# A minibinder for a bacterial peptidase S26 domain

The starting design is a 67-residue minibinder whose two helices flank a long loop and a short strand. The strand pairs with strands of the target, a bacterial peptidase S26 domain-containing protein, while the loop reaches across neighboring target loops.

Target sequence: MFNLSGRWFPVVLWFMAAHLAFGRAYLVALNLTESLPGTIFLVEKGVMPARGELVAFRWEANWPYPHGSIFVKKLIGLPDSVVTANGRDFFVDGTSVGRAKERARTGEPLDIGLIGTIPEGHYYVAGSHPDSLDSRYRLTGWVGRNQIIGKAHRIF

Starting binder: LKSLFKKYFSKQIPELKESFDVFFKMKKDIKKNPHFYDDIVVPLALFPSFGAREFIKLLKKFLKENE

The two are predicted to dock like this:
């Protein structure tokens, strides 16, 4: 006969500690714009990427995608980064982002994005494709920390 | 292989169906009106880190075999 009731407490504590240390949640997601077995992303929830890394965030408008749609873009501007533009050509800390097109591929007019110093808790995102909907446009704006899901990795 | 996938993700199968339904609906809507070129993703599953690698391996295999 042995007493296990008192000994389970250290085991439970160790399991809880291990879970907290290694229990980082991951989101596996499929890209909508490619054929299967197209791009698969792994998102580390709650992990903020460094500048130049991919970030997953929630879309807050209702057009052109439903509210809550998840974007993956490159994080290129942090709080205190300076966003400038020459007409519709955008720069973050002097590095070219690209041109904000006047219209979407389907003809809808697009307003240019915000200019100035990025405030605390906000971020500048961009894609490399000329038709990327990102912080070059007012519709996207500067992404708030509350929209950010986490650091994204391209698996394929 | 399909039974192995079902065994490991039996609790996740209803969530996967819902996720795939969302995926295909959004993909259809985007193809109909391709306003932009963006990496929009639909989540399939939420895992602790130790489960994500196994799920990704099985998902890749499943997708390749049903392509």
């Amino acid at each position: 006969m042995f007493n296990l009731s008192g000994r389970w407490f250290p085991v439970v504590l160790w399991f809880m500690a291990a879970h907290l240390a290694f229990g980082r949640a991951y989101l596996v997601a499929l890209n909508l714009t490619e054929s299967l077995p197209g791009t698969i992303f792994l998102v580390e929830k709650g992990v903020m990427p460094a500048r130049g890394e991919l970030v997953a965030f929630r879309w807050e408008a209702n057009w052109p995608y439903p509210h809550g749609s998840i974007f993956v873009k490159k994080l290129i501007g942090l709080p205190d980064s300076v966003v400038t533009a020459n007409g519709r050509d955008f720069f973050v800390d002097g590095t070219s982002v690209g041109r904000a097109k006047e219209r979407a591929r389907t003809g809808e007019p697009l307003d240019i994005g915000l200019i100035g110093t990025i405030p605390e808790g906000h971020y500048y995102v961009a894609g490399s494709h000329p038709d990327s909907l990102d912080s070059r446009y007012r519709l996207t704006g500067w992404v708030g920390r509350n929209q950010i899901i986490g650091k994204a990795h391209r698996i394929f | 292989l399909k039974s192995l996938f079902k065994k490991y993700f039996s609790k996740q199968i209803p969530e996967l169906k819902e996720s795939f339904d969302v995926f295909f609906k959004m993909k259809k809507d985007i193809k109909k009106n391709p306003h932009f070129y963006d990496d929009i993703v639909v989540p399939l599953a939420l895992f602790p880190s130790f489960g994500a690698r196994e799920f990704i391996k099985l998902l890749k295999k499943f997708l390749k075999e049903n392509e």

All structures and binding effects here are computational predictions, not experimental measurements. Each round makes substitutions in the template, the best design so far, and only a favored variant replaces it.

## 1. P34W/D38F

Problem: What happens when two binder loop residues become aromatic?

Solution: The calculation strongly disfavors the pair. Binder Asp38 had formed a salt bridge with target Lys73 and hydrogen bonds with target Thr33, Tyr65 and Leu133, while binder Pro34 only grazed the surface. Losing that polar network may be costly, but the variant cannot be placed reliably.

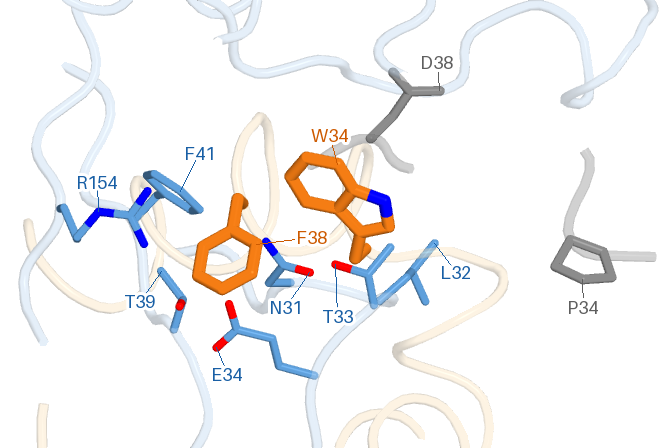
P34W/D38F laid onto the earlier pose near target Asn31, Leu32 and Thr33, with old side chains gray, new ones orange and target residues blue. Here and below, any dashes link polar atoms that lie close in one sampled model; the text counts only contacts that most of the models share.

## 2. F55N

Problem: How does asparagine compare with phenylalanine in the binder's second helix?

Solution: F55N is favored and enters the template. Binder Phe55 lay against target Val28; in a shifted pose, Asn55 hydrogen-bonds to the backbone of target Gly68 and touches target Ile70. A small amide plausibly suits this exposed backbone. Binder Tyr8 also gains a hydrogen bond to target His19.

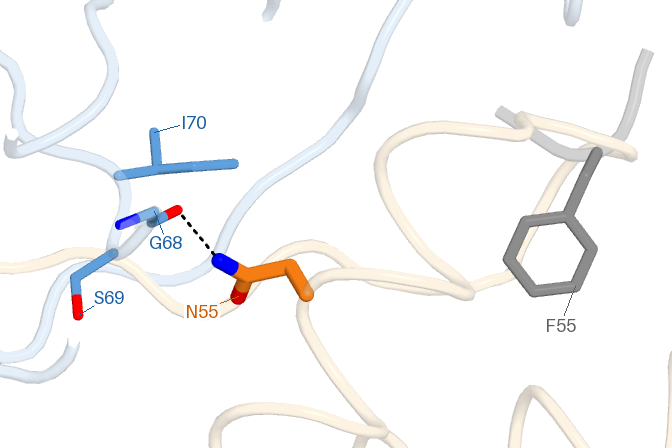
F55N near target Gly68, Ser69 and Ile70, with the old binder laid onto the new pose.

## 3. L4F/A52F

Problem: What does adding a phenylalanine to each helix do?

Solution: This variant is disfavored. Binder Phe4 gains contact with target Met16, while binder Phe52 loses alanine's faint touch on target Leu27. Elsewhere, the salt bridge from binder Asp39 to target Lys73 disappears, which may contribute.

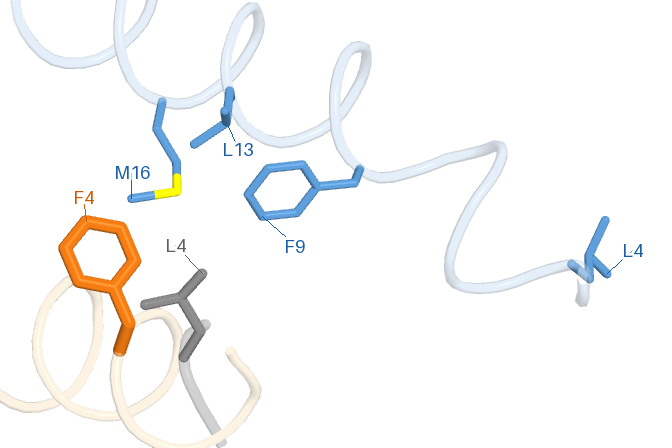
L4F beside target Phe9, Leu13 and Met16.

## 4. L1V/F9M

Problem: Do different hydrophobic residues near the binder's N-terminus matter?

Solution: The calculation has no clear preference. Binder Val1 reaches target Phe9 and Val12, where leucine had no lasting contact, but binder Met9 only brushes target Phe15, on which the old ring rested. Gain and loss may cancel.

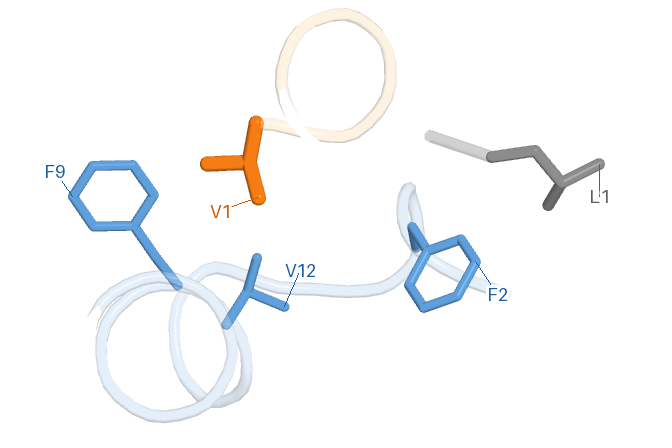
L1V near target Phe9 and Val12, with the old binder laid onto the new pose.

## 5. D39T/S49V

Problem: How do beta-branched residues fare at these loop positions?

Solution: They are disfavored by the calculation. Binder Thr39 settles against target Phe41 and Val72, lacking aspartate's salt bridge to target Lys73. Binder Val49 has no hydroxyl to keep serine's hydrogen bond to target Lys45. Either loss could matter.

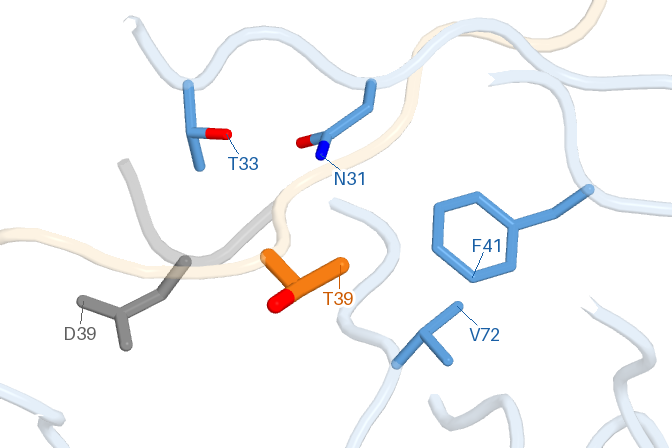
D39T near target Phe41 and Val72, with the old binder laid onto the new pose.

## 6. I40P/L44F

Problem: What follows from changing the residues flanking the binder's strand?

Solution: The calculation disfavors the combination. Binder Pro40 keeps isoleucine's nonpolar contacts but loses the backbone hydrogen bond with target Leu32, a plausible cost of proline's missing amide hydrogen. Binder Phe44 adds side-chain contact with target Val28, but its separate effect is unknown.

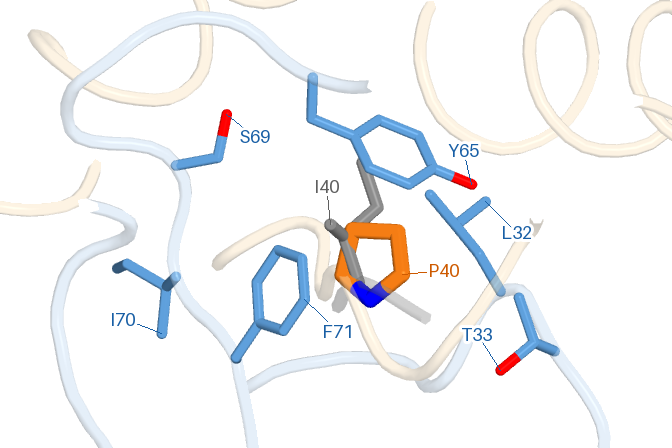
I40P among target Leu32, Tyr65 and Phe71.

## 7. K2S/F23Y

Problem: What do two new hydroxyls in the first helix change?

Solution: The variant comes out level with the template. Binder Tyr23 keeps phenylalanine's contacts with target Leu30 and Leu32 and adds a hydrogen bond to the backbone of target Asn31. Binder Ser2 largely gives up lysine's contact with target Leu4.

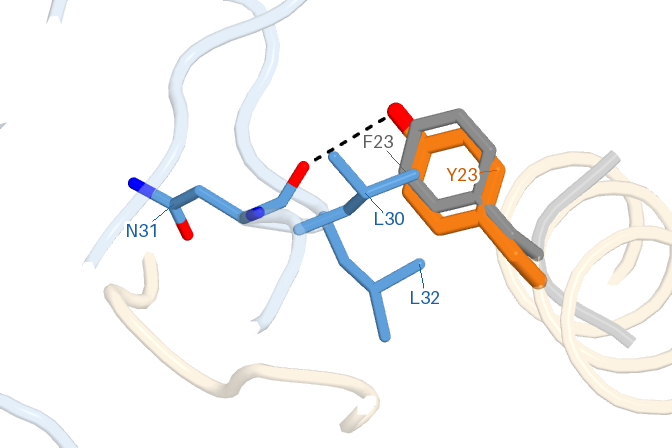
F23Y beside target Leu30, Asn31 and Leu32.

## 8. P34A/L44W

Problem: What if one loop residue shrinks and another grows?

Solution: The pair is heavily disfavored, and no dependable pose emerges. Binder Leu44 had shared a backbone hydrogen bond with target Val28 and rested against target Leu30; binder Pro34 had skimmed target Arg105. Tryptophan may crowd the strand pairing, or alanine may loosen the loop.

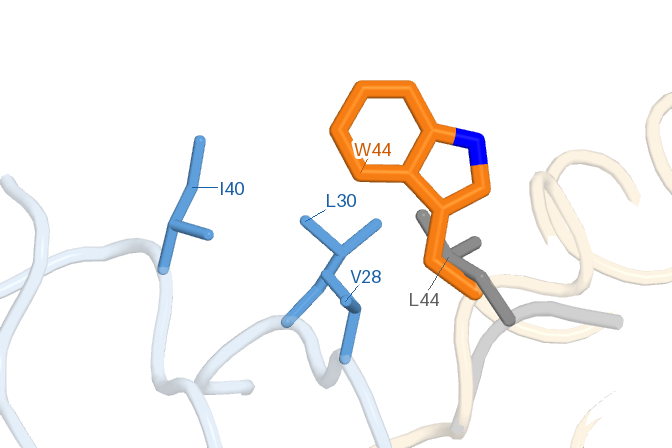
L44W with target Val28, Leu30 and Ile40.

## 9. F23Y/D29Y

Problem: How does F23Y fare alongside a second tyrosine in the same helix?

Solution: The calculation favors this pair, and both substitutions join the template. Binder Tyr23 again adds a hydrogen bond to the backbone of target Asn31. Binder position 29 has no lasting target contact before or after, so its contacts do not explain the difference from round 7.

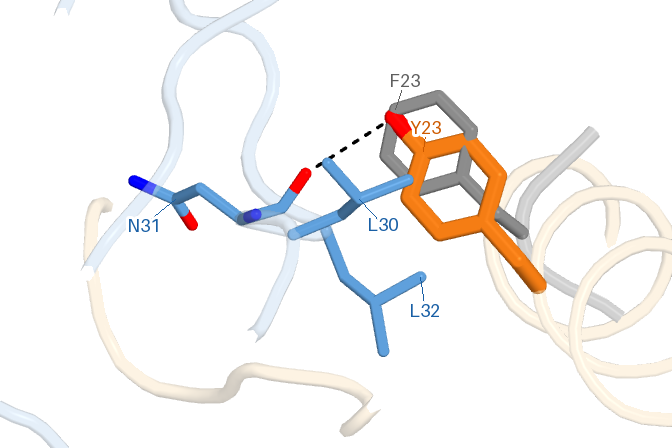
F23Y next to target Leu30, Asn31 and Leu32.

## 10. Y8L/V42W

Problem: What comes of removing a ring from the first helix and adding one to the strand?

Solution: The result is strongly disfavored. Binder Leu8 still touches target Met16 but loses tyrosine's contacts with target His19 and Leu20, including the hydrogen bond to the histidine. Binder Trp42 keeps valine's contacts with target Leu30 and Leu32, though its bulk may cause strain. Either substitution could be responsible.

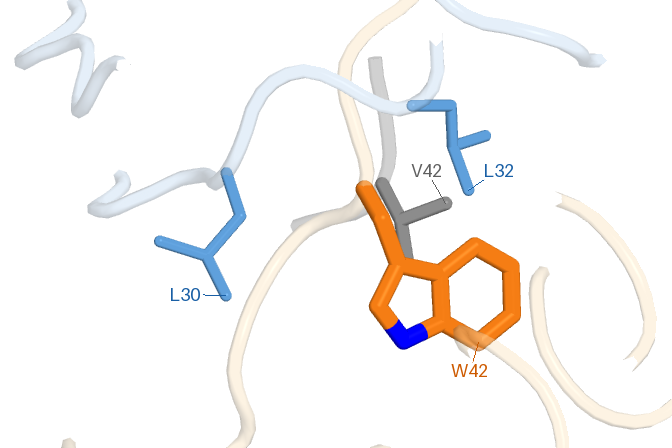
V42W beside target Leu30 and Leu32.

## 11. H35P

Problem: How does proline compare with this loop histidine?

Solution: Neither is clearly favored. Binder Pro35 retains contact with target Trp63, Pro64 and Thr106 and the backbone hydrogen bond with target Arg105. Histidine's hydrogen bond to target Glu108 is lost, apparently at little cost.

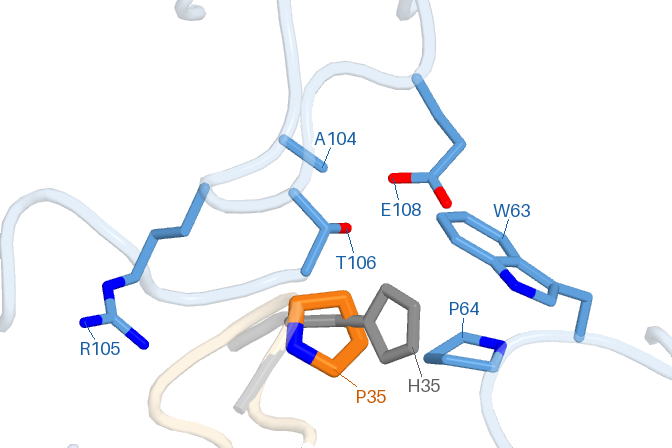
H35P among target Trp63, Pro64, Arg105 and Glu108.

## 12. D39S

Problem: What happens when this loop position loses its charge?

Solution: The calculation is essentially indifferent. In this template, binder Asp39 makes only glancing contacts, whereas Ser39 hydrogen-bonds to the backbones of target Leu36 and Val72. The charge seems dispensable here, which cautions against blaming round 5 on its loss alone.

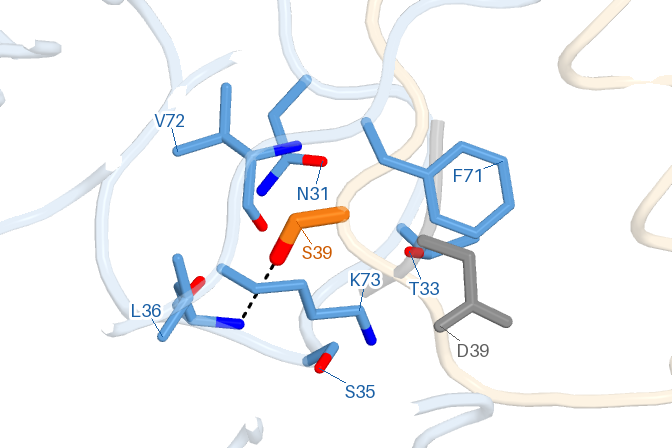
D39S near target Leu36, Val72 and Lys73.

## 13. L58M

Problem: Does a more flexible side chain in the second helix matter?

Solution: The prediction hardly moves. Binder Leu58 rests against target Pro66, His67 and Gly68, while Met58 merely brushes the latter two. This patch seems to contribute little.

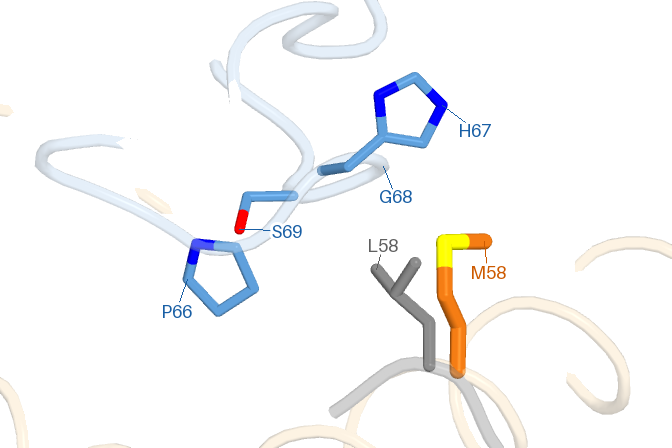
L58M beside target Pro66, His67 and Gly68.

## 14. P34S/L59F

Problem: How do a loop serine and a second-helix phenylalanine fare together?

Solution: Together they are disfavored. Binder Ser34 trades proline's contact with target Thr106 for a hydrogen bond to target Arg105, and binder Phe59 meets target Pro66 and Ser69 more fully than leucine. A looser loop, or the lost contact between binder Asn55 and target Ile70, may outweigh these gains.

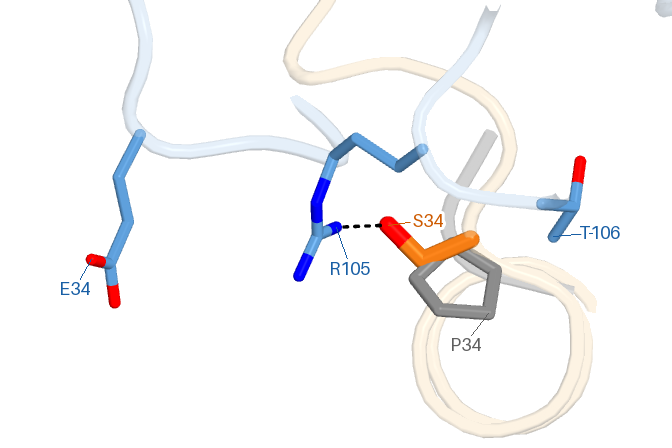
P34S near target Arg105 and Thr106.

## 15. H35S

Problem: What if the loop histidine becomes small and polar?

Solution: The calculation rates the two about equally. Binder Ser35 gives up contact with target Trp63, Pro64, Thr106 and Glu108 but preserves the backbone hydrogen bond with target Arg105. The main chain may matter most here.

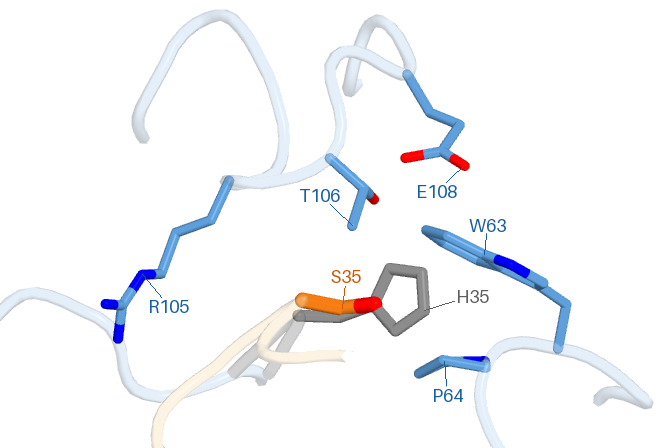
H35S among target Trp63, Pro64 and Arg105.

## 16. H35I

Problem: What about a branched hydrophobic residue in the same place?

Solution: H35I is neither favored nor disfavored. Binder Ile35 loses target Thr106 and Glu108 as partners but still touches target Trp63 and Pro64. Like every residue tried here, it keeps the backbone bond with target Arg105.

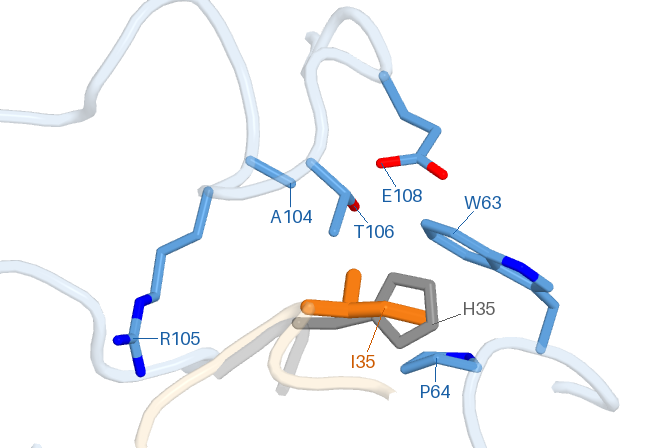
H35I beside target Trp63, Pro64 and Arg105.

## 17. Y37G/I40L

Problem: What results from removing one loop side chain and reshaping another?

Solution: The outcome is roughly neutral. Binder Gly37 loses the ring's contacts with target His129 and Asp131 but keeps its backbone bond to the latter. Binder Leu40 adds contact with target Ser69 and Phe71 and, unlike proline, preserves the backbone bond with target Leu32. These surviving bonds may explain the tolerance.

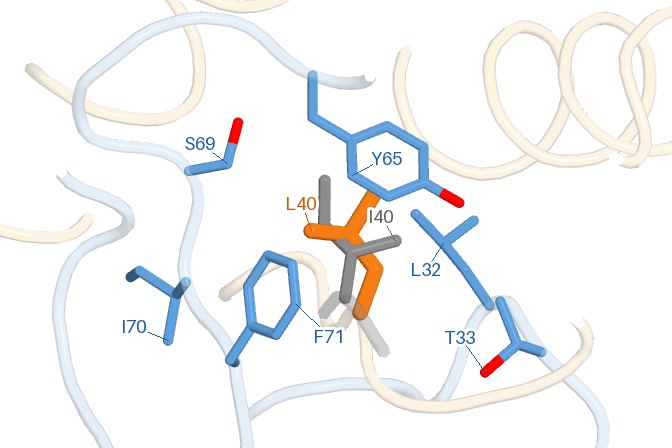
I40L among target Leu32, Tyr65, Ser69 and Phe71.

## 18. G51E/L58R

Problem: What do two charged residues do in the second helix?

Solution: The calculation favors them, and both are carried forward. Binder Gly51 had no lasting partner, but Glu51 forms a salt bridge with target Lys45 and lies against target Leu27. Binder Arg58 only grazes target His67 and Gly68, where leucine sat closely. The salt bridge is a plausible cause, as is a steadier helix without glycine, but neither substitution is tested alone.

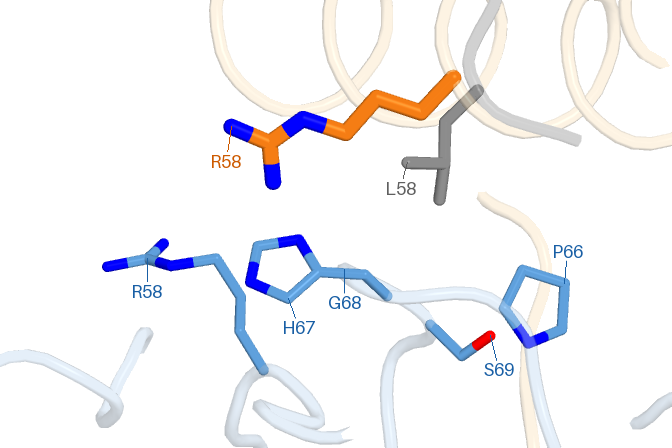
L58R near target Pro66, His67 and Gly68.

## What this target wants from a binder

The best design, from round 18, carries F23Y/D29Y/G51E/F55N/L58R. The calculation strongly favors it over the start and predicts its interface with confidence.

Final binder: LKSLFKKYFSKQIPELKESFDVYFKMKKYIKKNPHFYDDIVVPLALFPSFEARENIKRLKKFLKENE

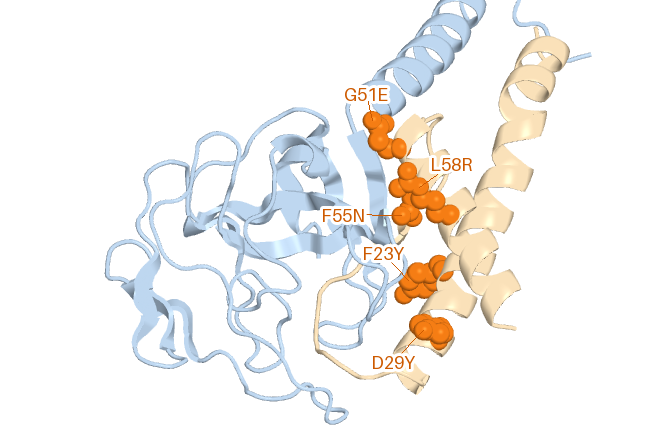
The final complex, with the target pale blue, the binder pale orange and side chains that differ from the start as orange spheres.

The predictions favor an extended segment at binder positions 39 to 44, joined by backbone hydrogen bonds to target Val28, Leu30, Leu32, Ile70 and Val72, with modest aliphatic side chains at binder positions 40, 41, 42 and 44. In the preceding loop, binder Phe36 occupies a hydrophobic patch and binder Asp38 pairs with target Lys73.

Around this core, the favored designs offer well-placed polar groups: binder Tyr8 toward target His19, binder Tyr23 toward the backbone of target Asn31, binder Glu51 toward target Lys45, and binder Asn55 toward the backbone of target Gly68. Only Asn55 is supported by an isolated substitution.

Binder positions 35, 37 and 58 appear tolerant, and position 39 accepts serine. The predictions argue against proline at 40, aromatics at 38, 42 or 44, and replacing binder Tyr8 or Pro34, although each of these warnings rests on paired substitutions.